Side-chain substitutions in a minibinder against a Roadblock/LC7 domain-containing protein

Target, a Roadblock/LC7 domain-containing protein from Myxococcota: MNWILEDRRSRRSTDRYIALRYQLEHTRGQGGLEALVLADEEGLVVASSGDATVCEELGAVAPLLGSTFLGRSMPPLLRGAEVAVRPVAVYGQNLFLASVGGGVARDAHMSTTKSGVERILVCN

Starting minibinder: SELEEKFKNLSKEELKERYKESVKEYQELLRRFRKAKAKDKEKLREIKRKAEELLKIVDVLMRRAAPKDDFLFFKFFVLYFQIEDLIDAVERKL

Computed backbone of the complex, before any changes:
């Protein structure tokens, strides 16, 4: 048996991972988003909802769009897409919540989702 | 193990740097996997071998992070299972 499956910190991490997936799937459905991703500063996709390839491209660009860094063209699958990114601060580090689509209600859904991610990941 | 001794005394900052390196390696392996065709068996076997080695490294780093930084532990945890998914995907193409 893998020690990871039996460790209490692993159980908390499993619960967080599941909760993040549920939150993003709920938001994507409610907001009519094409894709929704939570990525870290390295571009690793921590959680996502939508087409896997689109989500990977979105995750890779999200840290760049969510910082003060500018000047690079969008990856092919995202060119011309309605993209939004919000940083989510977790213990002095950033995750990046990024979306494709969603129209006029997108910003409200993104704000609510950011709050949900904070509740899941910030230990108090 | 040999990996456990190698990483025994890493600081939190060293663990964060090792996390960055591990993510970079994983992303490169994933990129290679997506380009590989099922007929490219030697490439697929090499990807699997490297991913299995990376998984062992990440397992140890995750254990070293656990008492030091809960969020870093969570990040290694996510990476660990993504590497496992990659290994499984490679095996399905072999």
């Amino acid at each position: 048996m893998n020690w990871i499956l039996e460790d209490r910190r692993s159980r908390r991490s499993t619960d967080r991972y599941i909760a993040l997936r549920y939150q993003l799937e709920h938001t994507r459905g409610q907001g009519g988003l094409e894709a929704l991703v939570l990525a870290d500063e390295e571009g690793l996709v921590v959680a996502s909802s939508g087409d896997a390839t689109v989500c990977e491209e979105l995750g890779a660009v999200a840290p760049l769009l969510g910082s003060t860094f500018l000047g690079r063209s969008m990856p092919p699958l995202l060119r011309g897409a309605e993209v939004a990114v919000r940083p989510v601060a977790v213990y002095g580090q950033n995750l990046f919540l990024a979306s494709v689509g969603g129209g006029v209600a997108r910003d409200a859904h993104m704000s609510t989702t950011k709050s949900g991610v904070e509740r899941i990941l910030v230990c108090n | 193990s040999e990996l456990e001794e190698k990483f025994k005394n890493l600081s939190k900052e060293e663990l964060k740097e090792r996390y960055k390196e591990s993510v970079k390696e994983y992303q490169e392996l994933l990129r290679r996997f997506r380009k590989a065709k099922a007929k490219d068996k030697e490439k697929l076997r090499e990807i699997k071998r490297k991913a299995e080695e990376l998984l062992k490294i990440v397992d140890v780093l995750m254990r070293r992070a656990a008492p030091k930084d809960d969020f870093l532990f969570f990040k290694f945890f996510v990476l660990y299972f993504q590497i496992e998914d990659l290994i499984d995907a490679v095996e399905r193409k072999l």

All structures and binding changes described here are a model's predictions for each variant, not measurements.

Step 1. For binder Met62 to Lys together with Gln82 to Asn, the model expected binding to rise. In helix 3, Met62 had touched target Ile4, whereas lysine formed a salt bridge with target Glu6. In helix 4, the shorter Asn82 gave up target Leu44 but kept the hydrogen bond to the backbone of Val45. Neither substitution could be credited alone, and both were carried forward as the baseline.

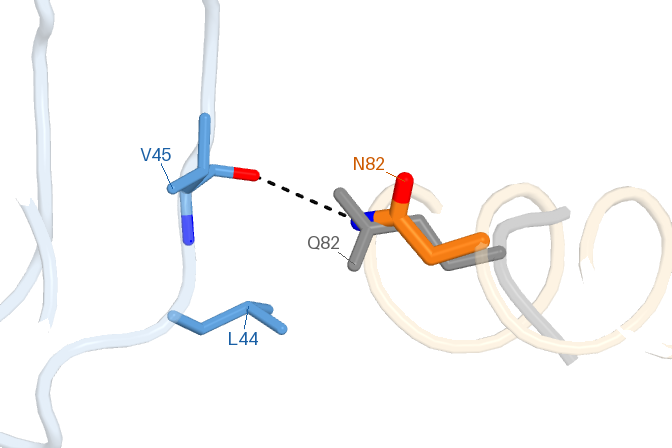
Binder Gln82 to Asn beside target Leu44 and Val45, with the old side chain gray, the new one orange and target residues blue. In every panel, a dashed line is a polar contact in that particular model; the text counts only contacts that most of the models share.

Step 2. Following binder Phe71 to Leu and Leu79 to Lys, both in helix 4, predicted binding was greatly reduced. Phe71 had rested against target Val90, Tyr91, Gln93 and Leu95, a patch formed mostly by strands, and leucine reached only Gln93 and Leu95. Lys79 exchanged a nonpolar contact with target Leu44 for a hydrogen bond to the Val45 backbone, and the binder shifted. Loss of hydrophobic packing was a likely cause, and the pair was dropped.

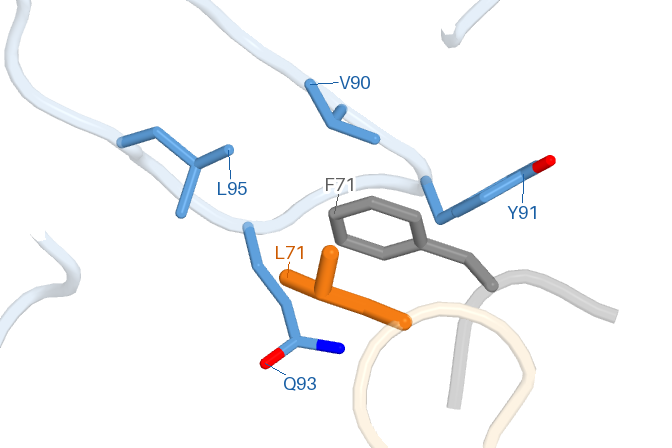
Binder Phe71 to Leu, with target Val90, Tyr91, Gln93 and Leu95.

Step 3. In the presence of binder Phe71 to Ile, modelled binding appeared diminished. Isoleucine retained target Val90, Tyr91 and Gln93 and met Leu121 in place of Leu95. A branched aliphatic group probably fitted this surface less well than a flat ring, despite being hydrophobic. Phe71 stayed.

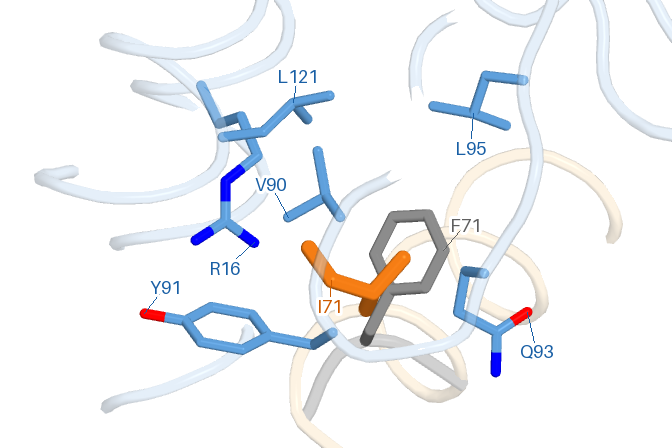
Binder Phe71 to Ile among target Val90, Tyr91, Gln93, Leu95 and Leu121.

Step 4. Binder Phe74 to Asn appeared to impair predicted binding severely. From helix 4, the ring had occupied a pocket lined by target Ser13, Arg16, Tyr17, Leu20, Val46 and Leu121. Asparagine made hydrogen bonds to Ser13 and Arg16 but lost the rest, suggesting that polar bonds could not repay the lost nonpolar burial. The baseline was unchanged.

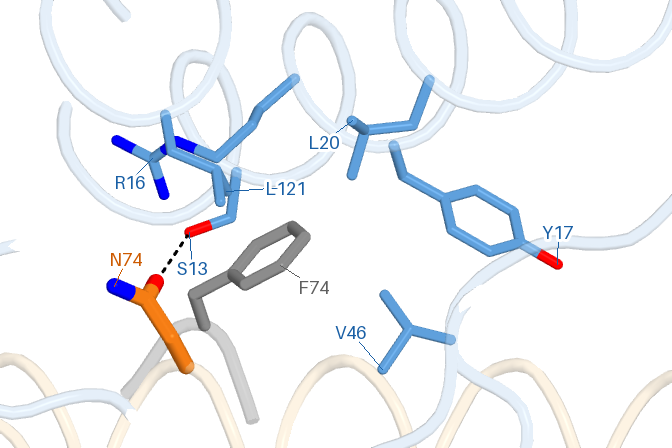
Binder Phe74 to Asn, with target Ser13, Arg16, Tyr17, Leu20, Val46 and Leu121.

Step 5. With binder Val23 to Trp, in helix 2, computed binding came out weaker than for the baseline. Valine had lain against target loop residues Glu42 and Leu44. Tryptophan contacted Leu44 and Val45 and bonded to the latter's backbone, but the binder moved, and its Tyr19 lost a hydrogen bond to target Asp40. The indole may have been too bulky for the original arrangement, and valine was kept.

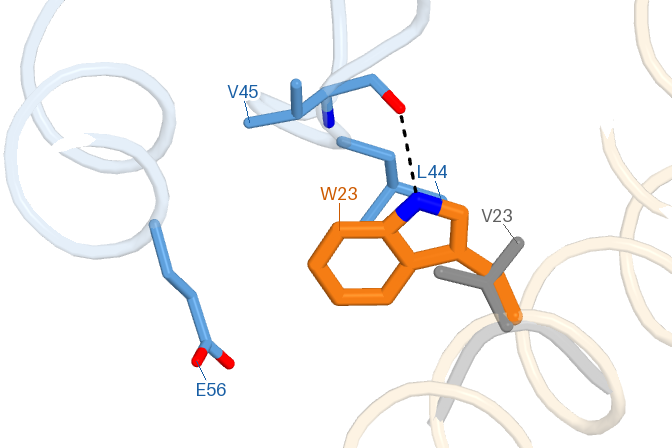
Binder Val23 to Trp near target Leu44, Val45 and Glu56, with the old binder laid onto the new pose.

Step 6. The binder with Asp70 to Glu and Phe74 to Met was predicted to underperform the baseline by a wide margin. Glu70, in helix 4, preserved salt bridges to target Arg12 and Arg16 but lost the one to Arg9. Met74 reached only target Leu121. The poorly filled pocket seemed the likelier cause, although the effects were not separated, and neither substitution was retained.

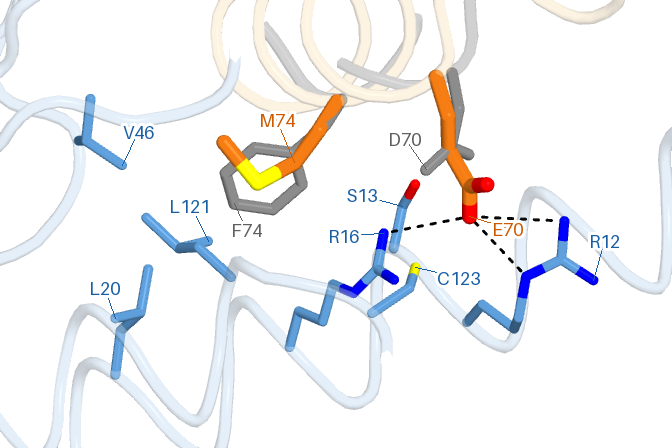
Binder Phe74 to Met and Asp70 to Glu, with target Arg12, Ser13, Arg16, Leu20, Val46 and Leu121.

Step 7. For binder Gln27 to Gly with Lys62 to Asn, the model expected binding to hold. Glycine removed hydrogen bonds from helix 2 to the backbone of target Glu42 and Gly43. Asn62 lost the salt bridge to target Glu6 and only grazed Trp3. These polar links therefore seemed dispensable, though new contacts elsewhere may have compensated. The baseline stood.

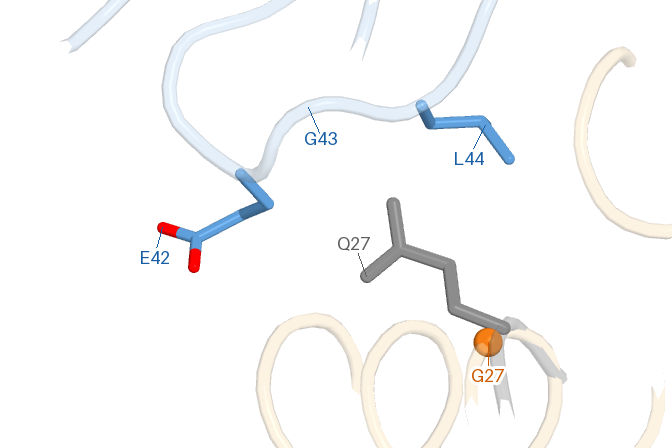
Binder Gln27 to Gly beside target Glu42, Gly43 and Leu44.

Step 8. Following binder Lys20 to Tyr and Leu79 to Val, computed binding was reduced. Position 20, in helix 2, still touched target Glu42, and position 79 still touched target Leu44, so the contacts did not explain the decline. Removing a positive charge near a glutamate or shrinking a nonpolar side chain might each have contributed. Both substitutions were set aside.

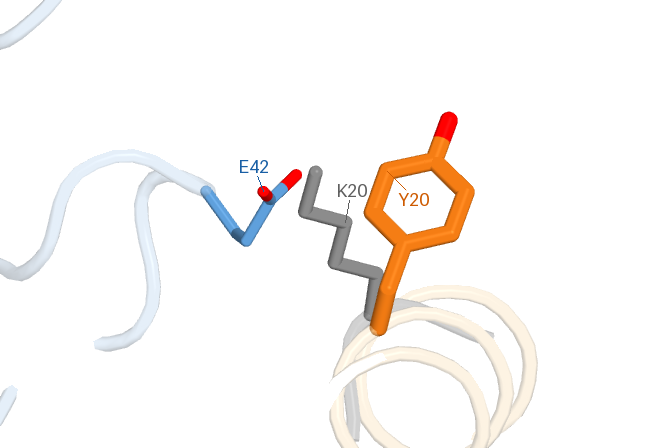
Binder Lys20 to Tyr next to target Glu42.

Step 9. In the presence of binder Leu79 to Lys and Phe81 to Tyr, predicted binding appeared sharply diminished. Tyr81, in helix 4, met target Tyr17 as phenylalanine had. Lys79 left target Leu44 and merely brushed Val45, while binder Tyr19 lost its hold on target Asp40. Lys79 had also been present in step 2, hinting that a charge suited this site poorly. The pair was discarded.

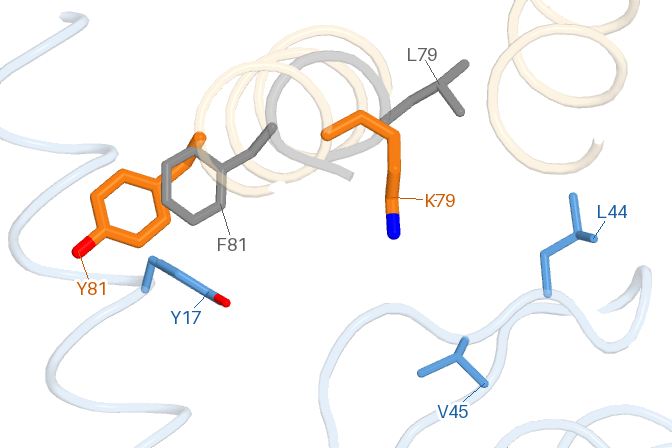
Binder Phe81 to Tyr and Leu79 to Lys, with target Tyr17, Leu44 and Val45.

Step 10. Binder Phe74 to Ile appeared to impair modelled binding greatly. The variant could not be placed reliably on the target, so no new contacts could be assigned. The outcome suggested that the pocket around target Leu20, Val46 and Leu121 required size and shape as well as hydrophobicity. Phe74 remained.

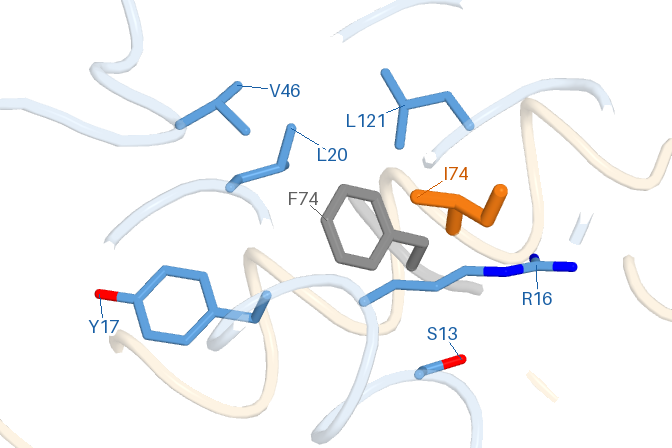
Binder Phe74 to Ile, with target Ser13, Arg16, Tyr17, Leu20, Val46 and Leu121.

Step 11. With binder Asp70 to Met, predicted binding came out about equal to the baseline. The salt bridges to target Arg9, Arg12 and Arg16 disappeared, while methionine lay against Arg9 and Tyr91. Packing by a long neutral side chain could apparently stand in for charge pairing here. The baseline kept aspartate.

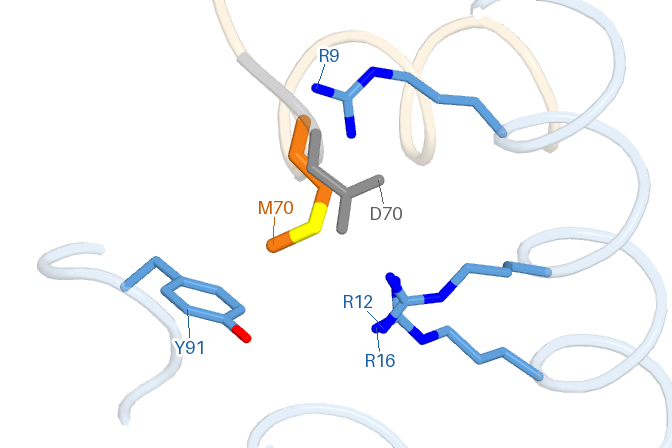
Binder Asp70 to Met among target Arg9, Arg12, Arg16 and Tyr91.

Step 12. The binder with Ala66 to Gln and Asp70 to Ala underperformed the baseline in the prediction. Gln66, in helix 3, kept its backbone hydrogen bond to target Arg9, added packing against Glu6 and Arg9, and bonded to the Glu6 backbone. Ala70 made no lasting contact. Unlike methionine, alanine offered nothing in place of the salt bridges, which may explain the decline, although a cost from Gln66 was also possible. Neither was adopted.

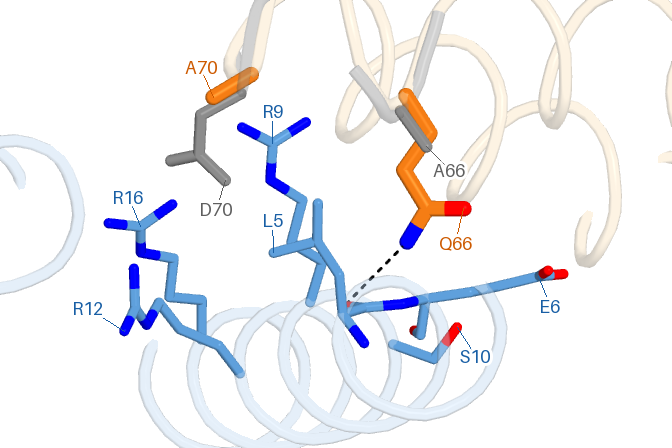
Binder Ala66 to Gln and Asp70 to Ala, with target Glu6, Arg9, Arg12 and Arg16.

Step 13. For binder Phe71 to Leu alone, the model expected binding to fall. Leucine held target Val90, Gln93 and Leu95 but lost Tyr91, and the binder settled differently. As with isoleucine, an aliphatic group seemed a poor replacement for the ring, and Phe71 was kept. The decline was smaller than in step 2, implying that Lys79 had added a penalty there.

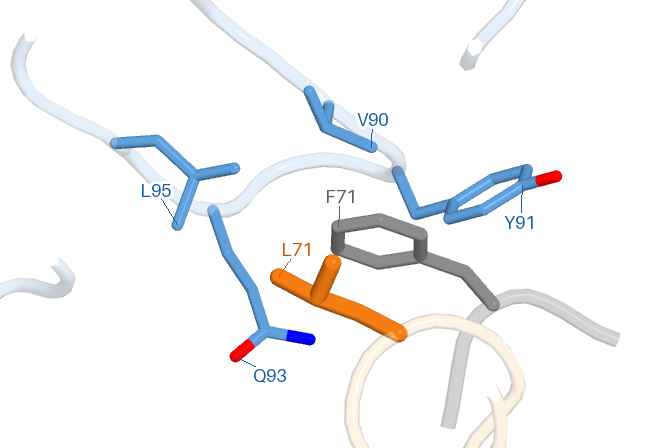
Binder Phe71 to Leu beside target Val90, Tyr91, Gln93 and Leu95.

Step 14. Following binder Phe74 to Trp, modelled binding was reduced. Tryptophan preserved most pocket contacts but lost target Tyr17 and reached target Leu95, which binder Phe71 no longer touched. The larger ring probably filled the pocket at its neighbor's expense. It cost less than asparagine or isoleucine had, but was not retained.

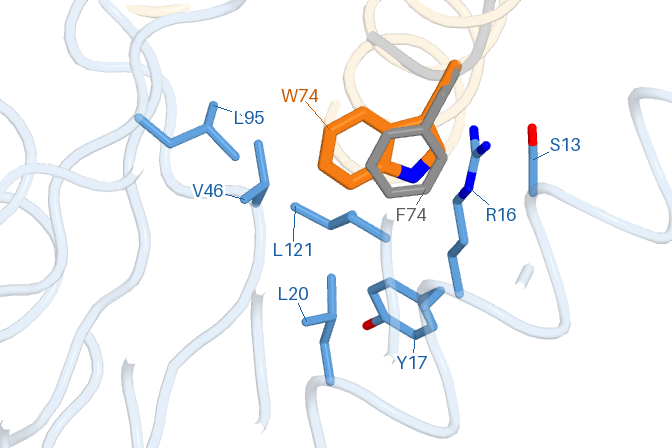
Binder Phe74 to Trp among target Ser13, Arg16, Tyr17, Leu20, Val46, Leu95 and Leu121.

Step 15. In the presence of binder Phe74 to Gln and Phe81 to Tyr, computed binding appeared greatly diminished. Gln74 made only glancing contact with target Ser13 and Arg16, while Tyr81 stayed against target Tyr17. The resemblance to step 4 pointed to the vacated pocket, although Tyr81 was not tested alone. The baseline did not change.

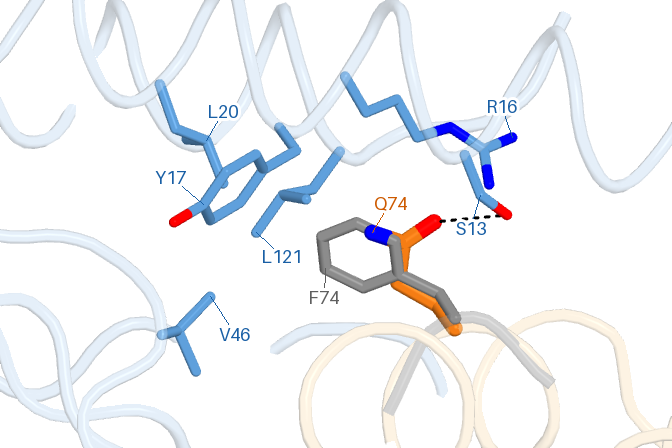
Binder Phe74 to Gln, with target Ser13, Arg16, Tyr17, Leu20, Val46 and Leu121.

Step 16. Binder Asp70 to Gln combined with Phe77 to Gln appeared to impair predicted binding heavily. Gln70 traded the arginine salt bridges for contact with target Tyr91. Phe77, in helix 4, had covered Ser13 and Thr14 on a target helix, whereas glutamine offered only a hydrogen bond to Ser13, and the binder changed position. Since position 70 had tolerated neutral methionine, the missing ring was the more plausible cause, though unproven. Both were dropped.

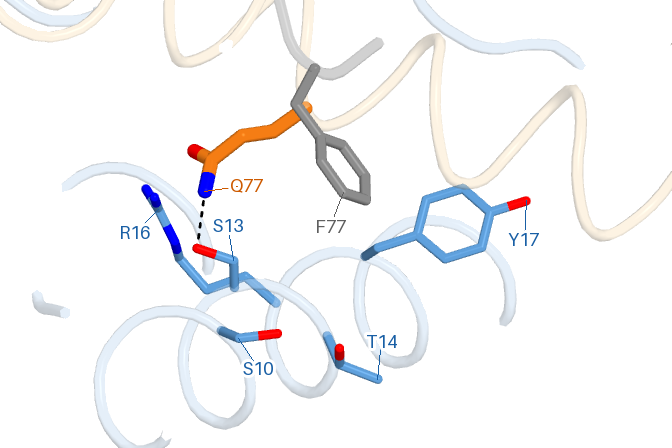
Binder Phe77 to Gln near target Ser10, Ser13, Thr14, Arg16 and Tyr17.

Step 17. With binder Leu79 to Phe, modelled binding came out stronger than for the baseline. The partner remained target Leu44, which also gained contact with binder Asn82 and lost it with binder Val23. The broader ring may have covered this loop leucine better, although the contacts alone did not establish why. Phe79 joined the baseline.

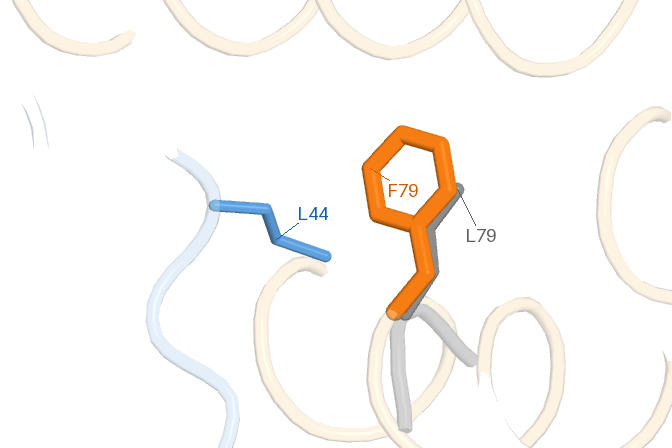
Binder Leu79 to Phe against target Leu44.

Step 18. The binder with Phe73 to His and Phe81 to Lys, both in helix 4, was predicted to outbind the new baseline. His73 stayed against target Arg9, gave up Ser10 and formed a hydrogen bond to Ser13. Phe81 had lacked a stable partner after step 17, whereas Lys81 lay against target Tyr17, as binder Phe77 now did too. Either substitution could have improved the fit to this partly polar helix, and both were kept.

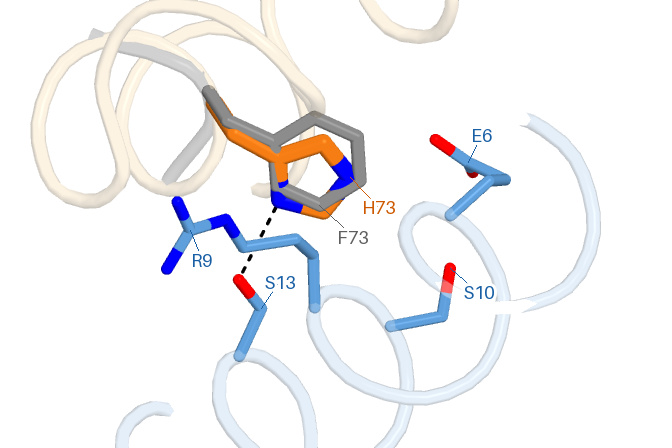
Binder Phe73 to His, with target Glu6, Arg9, Ser10 and Ser13.

The best design combined Met62 to Lys, Phe73 to His, Leu79 to Phe, Phe81 to Lys and Gln82 to Asn. Its interface was modelled with confidence, and its predicted binding was far better than that of the starting minibinder.

Final sequence: SELEEKFKNLSKEELKERYKESVKEYQELLRRFRKAKAKDKEKLREIKRKAEELLKIVDVLKRRAAPKDDFLHFKFFVFYKNIEDLIDAVERKL

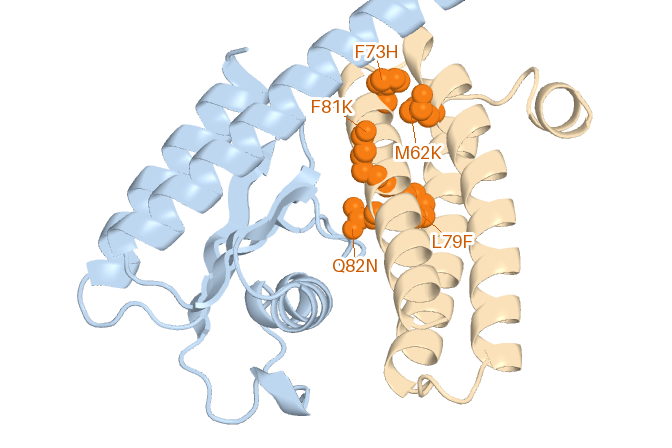
The whole final complex, with the target pale blue, the binder pale orange and the side chains that differ from the start as orange spheres.

The predictions favored an interface carried by aromatic side chains on binder helix 4. Phenylalanine was preferred over every alternative tried at position 74, in the pocket around target Leu20, Val46 and Leu121, and at position 71, against target Val90, Tyr91, Gln93 and Leu95. It was also preferred at position 79 against target Leu44 and, less certainly, at position 77 over target Ser13 and Thr14. Around this core, binder position 70 accepted either aspartate paired with the target arginines or methionine lying against target Arg9 and Tyr91. Binder Lys62 with Asn82, and His73 with Lys81, were favored as pairs. The predictions argued against polar, aliphatic or oversized replacements at binder position 74, aliphatic ones at 71, lysine at 79 and tryptophan at 23, even where the new side chain gained a hydrogen bond.